Interviewer: The target is an LXG domain-containing protein from Lacticaseibacillus: MQTQDYVQCVNQELERLLVFETVFKEYAHTCSNIEKGNCLASENFERIHLYFTKNIIRFDRFVDQCAAVPAPSGYERFNQLLVNGLKGIREAVIDMLEAIQPDHVDHHQFATALQQQQSAREQINTAFEQINVPAF

The starting binder is a nanobody: EVQLVESGGGLVQPGRSLTLSCAASGFTLSSYRMGWYRQAPGKQRELVAAIFSGFINYADSVKGRFTISRDNAKNSIYLQMNSLRPEDTALYYCARRIIKVTRLVYVWGQGTQVTVSS

Predicted complex (target, then binder):
Amino acid sequence: MQTQDYVQCVNQELERLLVFETVFKEYAHTCSNIEKGNCLASENFERIHLYFTKNIIRFDRFVDQCAAVPAPSGYERFNQLLVNGLKGIREAVIDMLEAIQPDHVDHHQFATALQQQQSAREQINTAFEQINVPAF
Amino acid sequence: EVQLVESGGGLVQPGRSLTLSCAASGFTLSSYRMGWYRQAPGKQRELVAAIFSGFINYADSVKGRFTISRDNAKNSIYLQMNSLRPEDTALYYCARRIIKVTRLVYVWGQGTQVTVSS
Repeated sequence: MQTQDYVQCVNQELERLLVFETVFKEYAHTCSNIEKGNCLASENFERIHLYFTKNIIRFDRFVDQCAAVPAPSGYERFNQLLVNGLKGIREAVIDMLEAIQPDHVDHHQFATALQQQQSAREQINTAFEQINVPAF
Repeated sequence: EVQLVESGGGLVQPGRSLTLSCAASGFTLSSYRMGWYRQAPGKQRELVAAIFSGFINYADSVKGRFTISRDNAKNSIYLQMNSLRPEDTALYYCARRIIKVTRLVYVWGQGTQVTVSS
């Protein structure tokens, strides 16, 4: 793959990642509202768990697609850090899903998962800052 | 055949240490999220520690006392348990978690018993 095509692909991947992360953040907010009683009658942990699951499956496919993109010469370590970071985010959002119980949220597990998501995002940021990737 | 085999459990006094081992076969352990779980009598199974790539997390009740590690050459994970307490008494399981089609799938080991008592 040519470097310019790879750079465009990665930029599109980061835009899609932002959309996924926004969706997961909205589900987290909805869980908090359900616990406080500040929610619509149609909002409950069973529905959020279902929607969260559907989006995790879509995110998993997205991560697989990102991992399948071949890195051009000089970008191998950058690509490794990017893909590992995306996989780290995947595992964190699965942990968030598993923290959602039928009648409450396991807040310790959810908070720990959020910290792991942020750590994985920082690994992606580190790939851009510490590794020489001049075409970005 | 995918298998996980735990070992290293036993009876120990409070304040002592144990190291649990989990050997994986039939798959490359480093490609997956691996976890240690425990189940005390009458309680639900709970996550103790998990490792994926460079990402590690612990249950609050074991932070600072337990350490998860991975040895890729031996295709194994470990749980170093220090400063053991009676409430750490449980059957400890190693597990692999993956997504398959529409659900999460776990592969579990048989478990190894840890008993902490005077």

Where does it sit?

Designer: On a helical face of the target, where I94 and L97 lie among basic K87 and R90 and acidic E91, D95 and E98. The binder's CDR1 offers R33 to target D95, CDR2 lies over target K87, G88 and E91, and CDR3 covers target I94 and E98. Numbering is sequential along each chain, with no antibody scheme. All structures and outcomes here are predicted by a model, and none has been tested experimentally.

Interviewer: The first trial is V101L in CDR3, where the valine only grazes target I57. What happens?

Designer: It is computed to be strongly favorable and becomes the incumbent, the design to beat. The leucine also only grazes I57, so the contacts don't explain the gain.

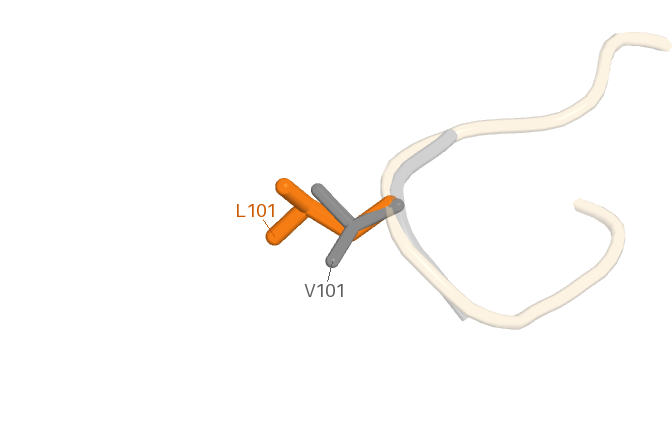
V101L is shown with the old side chain gray and the new one orange; target residues, blue in close-ups, are too distant to appear here. Here and below, any dashes link polar atoms that lie close in one sampled model; the text counts only contacts that most of the models share.

Interviewer: Next comes F52Y/S53D/Y106H. In CDR2, F52 rests against target K87, G88 and E91, while S53 has no steady partner. In CDR3, Y106 hydrogen-bonds to target E98.

Designer: This is computed to be favorable, and all three mutations join V101L in the incumbent. The pose shifts. D53 forms salt bridges with target K87 and R90, Y52 stays against target E91, and H106 keeps the hydrogen bond. Binder R33 switches its salt bridge from target D95 to E91 and meets I94, though it nears the like-charged R90. The aspartate's charge pairing plausibly helps, but this trial cannot assign the credit.

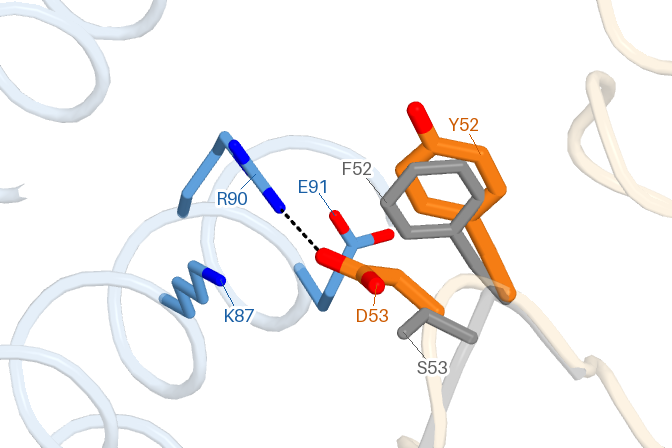
F52Y/S53D with target K87, R90 and E91, the old binder laid onto the new pose.

Interviewer: What about I99F/R103Y/L104G in CDR3? I99 touches target I57 and I94, and R103 brushes target H49 and T53. L104 lies against target L97 and E98, with a backbone hydrogen bond to H49.

Designer: The combination is computed to be strongly unfavorable, and the model cannot place the binder reliably. Glycine removes a packing side chain and phenylalanine may crowd its neighbors, but the effects can't be separated.

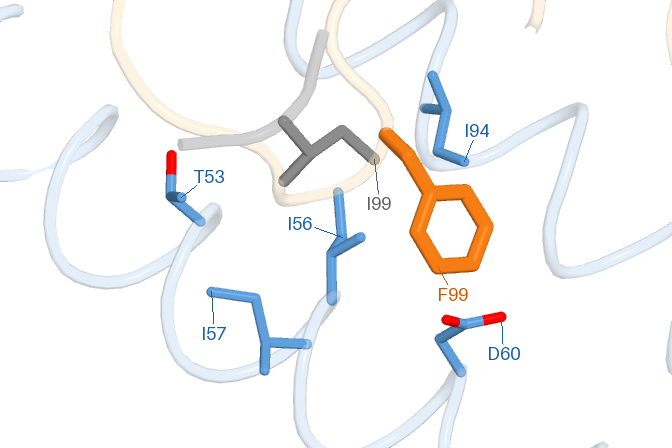
I99F laid onto the earlier pose, with target T53, I56, I57, D60 and I94.

Interviewer: Y52W enlarges the ring that rests on target E91. How does it fare?

Designer: Tryptophan is computed to be strongly unfavorable. It still meets E91, but the binder's framework Q44 loses its packing against target H104. The larger ring may tilt the binder, although that small contact change hardly explains so large a drop.

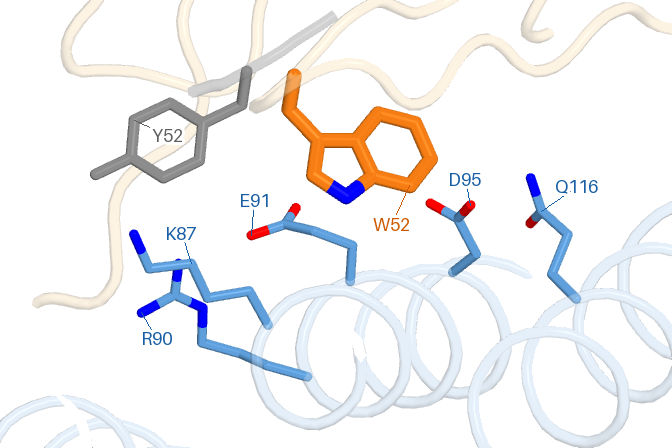
Y52W among target K87, R90, E91, D95 and Q116.

Interviewer: Take R97Y/I99Y/L104S. R97 in CDR3 forms salt bridges with target D95 and E98, while the other two cover target I57, I94 and L97.

Designer: That trial is computed to be strongly unfavorable, with no dependable pose. Giving up the charge pairs and the leucine's hydrophobic surface together probably leaves CDR3 poorly anchored.

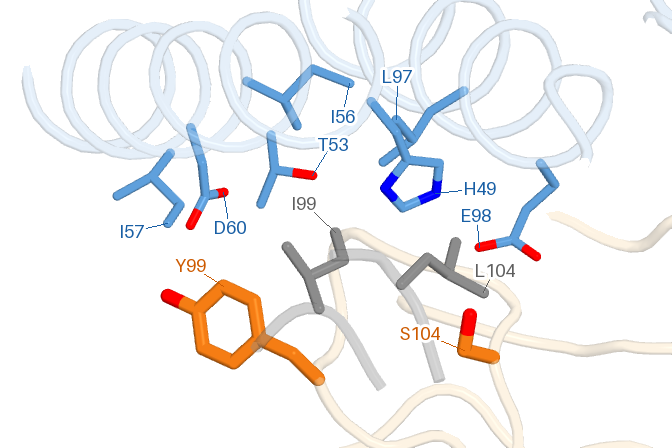
I99Y/L104S with target H49, T53, I56, I57, D60, L97 and E98.

Interviewer: Y52R puts a positive charge where tyrosine touches the target's acidic E91. What is predicted?

Designer: It is computed to be strongly unfavorable, and the binder's placement becomes uncertain. Target K87 and R90 are also nearby, so arginine may meet repulsion while sacrificing the ring's packing.

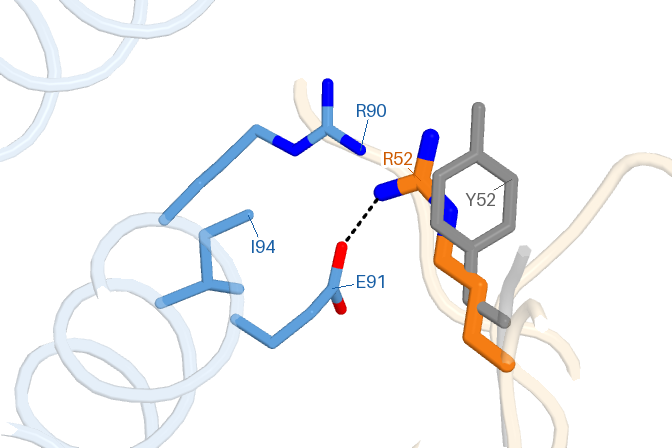
Y52R beside target R90, E91 and I94.

Interviewer: And D53E/R97Y/R103T? D53 pairs with target K87 and R90, R97 pairs with target D95 and E98, and R103 skims target H49 and T53.

Designer: Together they are computed to be strongly unfavorable, leaving no trustworthy pose. Glutamate preserves the charge at 53, which makes the loss of R97 a natural suspect, but the longer acid or the threonine could contribute too.

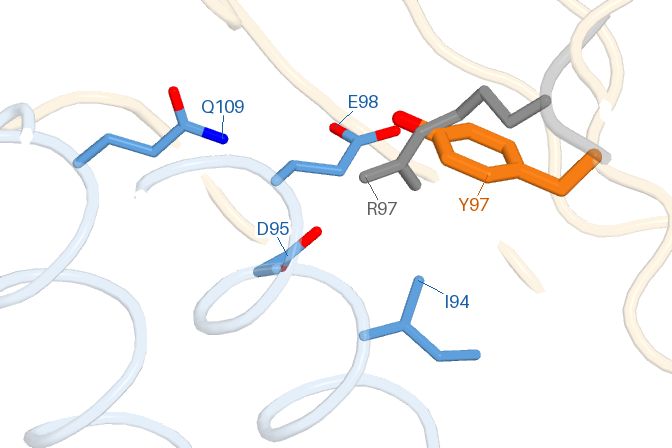
R97Y with target I94, D95, E98 and Q109.

Interviewer: A50M/D53W/F55T changes CDR2. A50 lightly contacts target D95, D53 has its salt bridges, and F55 spreads across target N84, K87, G88 and E91.

Designer: The result is computed to be strongly unfavorable, and no clear binding mode emerges. The loop loses an acid and a broad aromatic contact while gaining bulk elsewhere, and any of these could hurt.

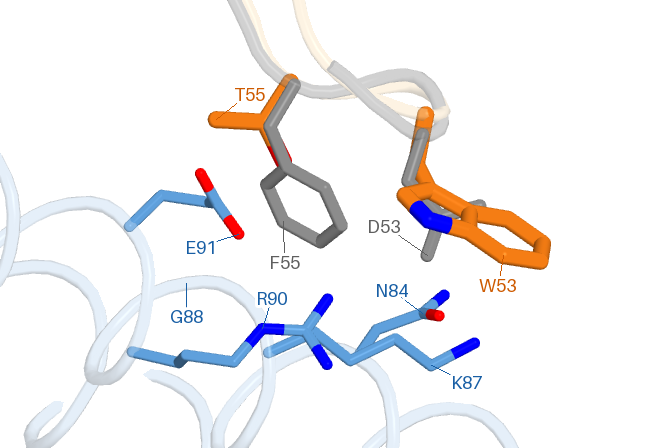
D53W/F55T laid onto the earlier pose, with target N84, K87, G88, R90 and E91.

Interviewer: L104I moves the branch of the side chain that covers target L97 and E98. Does that matter?

Designer: It is computed to be unfavorable. Isoleucine keeps those contacts and adds target I94, but the backbone hydrogen bond to target H49 disappears. Binder I99 and Q44 also lose their packing against target I57 and H104, respectively. Branching next to the backbone may reshape the loop.

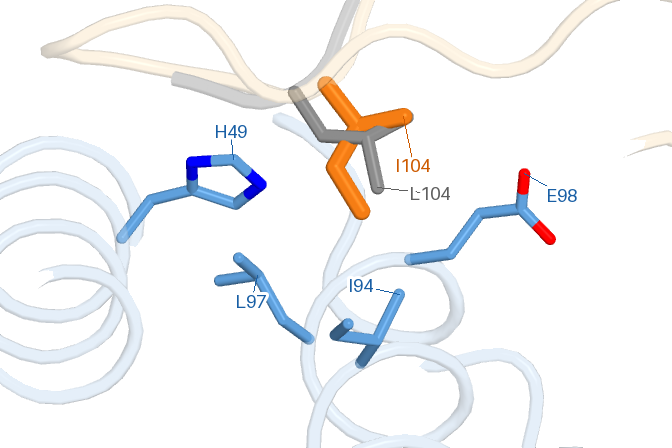
L104I with target H49, I94, L97 and E98.

Interviewer: T102V swaps a hydroxyl for a methyl where CDR3 leans on target L50. What follows?

Designer: The swap is computed to be unfavorable. Valine keeps L50 and gains a backbone hydrogen bond to target T53. Binder R33 gains packing against target E91, while H106 loses its own against target E98. These mixed changes give no clear reason.

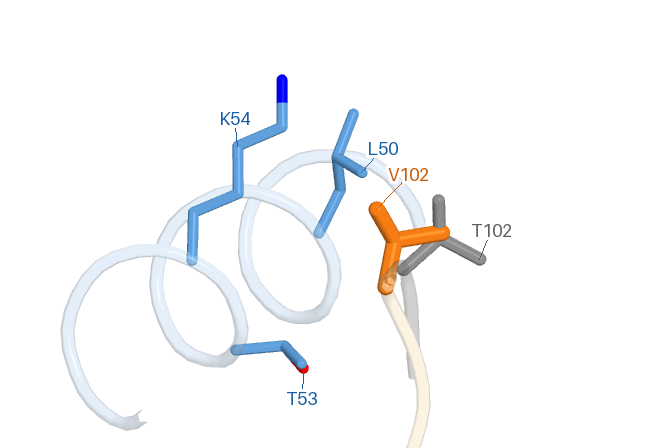
T102V near target L50, T53 and K54.

Interviewer: R33H/Y52N/L104F spans all three loops. R33 contacts target E91 and I94, Y52 also meets E91, and L104 covers target L97 and E98.

Designer: This set is computed to be strongly unfavorable, without a reliable pose. It may weaken the hold on E91 from two sides while crowding the leucine's site, though no single mutation can be blamed.

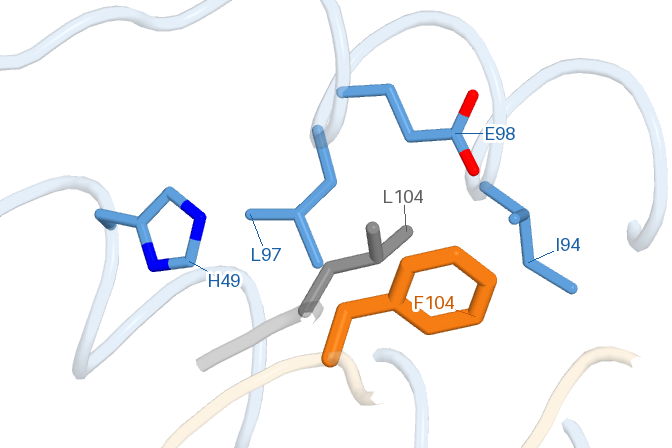
L104F with target H49, I94, L97 and E98.

Interviewer: What does T102W do, with a large ring replacing the threonine against target L50?

Designer: It is computed to be unfavorable. Tryptophan retains L50 and adds a backbone hydrogen bond to target H49, but binder L104 comes off target L97. Accommodating the ring may disturb the neighboring packing.

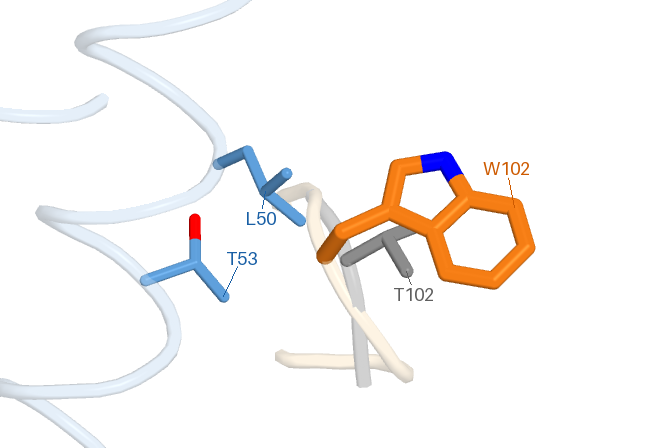
T102W beside target L50 and T53.

Interviewer: D53Y alone replaces the partner of target K87 and R90. How does that turn out?

Designer: Tyrosine there is computed to be strongly unfavorable, and the model no longer settles on a pose. Since nothing else changes, this suggests that the incumbent relies on a compact acid facing those basic residues.

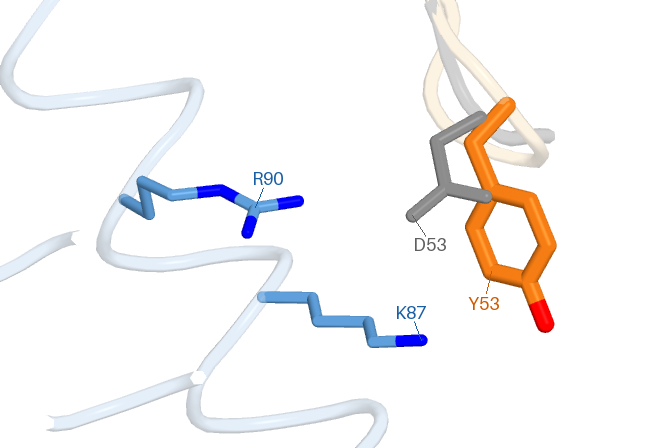
D53Y laid onto the earlier pose, with target K87 and R90.

Interviewer: Consider R97F/R103P/L104P. The old residues supply, in turn, the bridges to target D95 and E98, a faint touch on H49 and T53, and packing over L97 and E98.

Designer: These mutations are computed to be strongly unfavorable, with the binding mode unresolved. Phenylalanine cannot replace the salt bridges, and consecutive prolines probably distort CDR3.

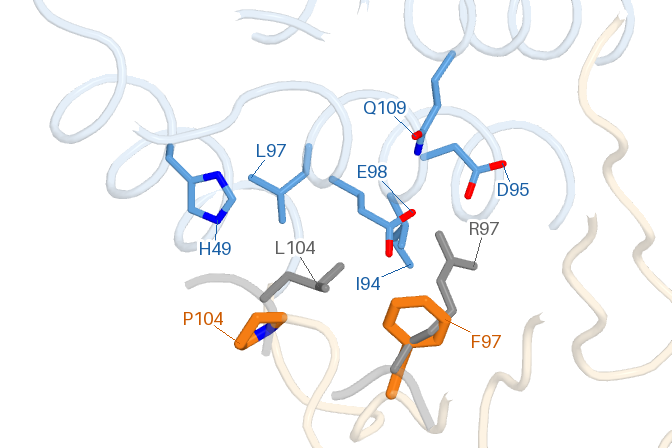
R97F/L104P laid onto the earlier pose, with target H49, I94, D95, L97, E98 and Q109.

Interviewer: And R33K/F55I/I99V? R33 pairs with target E91, F55 covers the surface around target G88, and I99 touches target I57 and I94.

Designer: The trio is computed to be strongly unfavorable, and the pose shifts. K33 bridges to target D95, V99 adds target T53 and I56, and binder S31 reaches target K87 and R90. However, I55 merely brushes target Q116, and framework Y37 and Q44 lose contacts with target E98 and H104. The gains apparently fail to offset those losses.

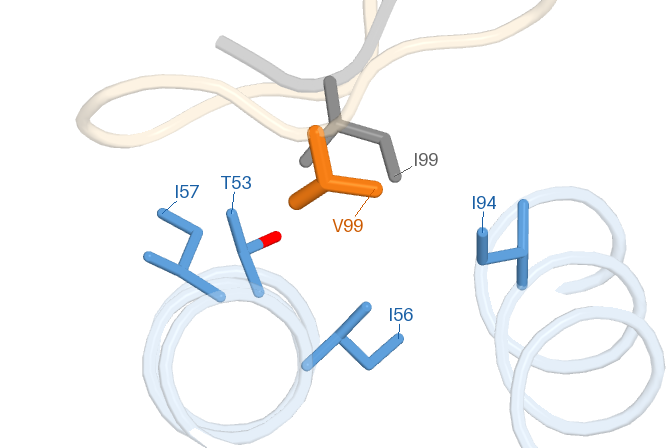
I99V among target T53, I56, I57 and I94.

Interviewer: What of Y52K/Y58F/T102L? Y52 rests on target E91, Y58 in CDR2 grazes target T112 and Q116, and T102 meets target L50.

Designer: It is computed to be strongly unfavorable. K52 touches E91 without forming a salt bridge, F58 grazes T112, and L102 contacts target L50 and K54. Meanwhile binder D53 loses target K87, and L104 loses target L97. Positions 52 and 102 both resisted single mutations, so either may be involved, and 58 isn't ruled out.

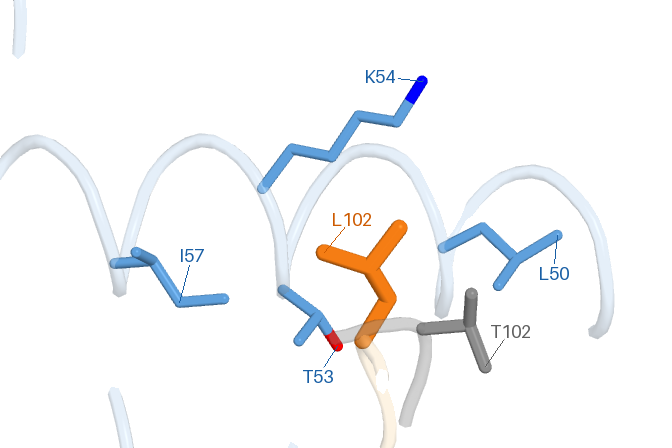
T102L with target L50, T53, K54 and I57.

Interviewer: Which design is best overall?

Designer: The incumbent carrying F52Y/S53D/V101L/Y106H, which is computed to be strongly favorable relative to the start and has a confidently predicted interface. Its sequence is: EVQLVESGGGLVQPGRSLTLSCAASGFTLSSYRMGWYRQAPGKQRELVAAIYDGFINYADSVKGRFTISRDNAKNSIYLQMNSLRPEDTALYYCARRIIKLTRLVHVWGQGTQVTVSS

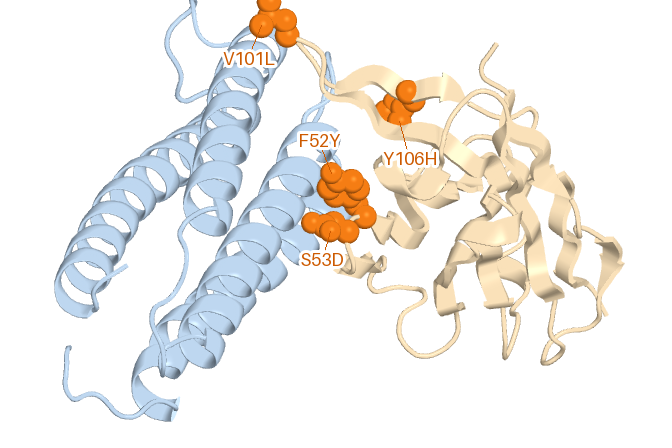
The final complex, with the target pale blue, the binder pale orange and the side chains that differ from the start as orange spheres.

Interviewer: So what does this target want from a binder?

Designer: The predictions favor matched charges: aspartate at binder position 53 for target K87 and R90, arginine at 97 for target D95 and E98, and arginine at 33 for target E91. Beside these, they favor tyrosine at 52 on target E91, phenylalanine at 55 over target G88, and aliphatic I99 and L104 across target I57, I94 and L97. Binder H106 and framework Y37 hydrogen-bond to target E98, and leucine is preferred over valine at 101 for no evident reason. Single mutations support the choices at 52, 53, 101, 102 and 104, whereas 33, 55, 97 and 99 change only in combinations.

The predictions argue against tryptophan or arginine at 52, an aromatic at 53, hydrophobic replacements for threonine at 102, and even isoleucine at 104. They favor preserving the existing salt bridges and packing over adding a local contact at their expense.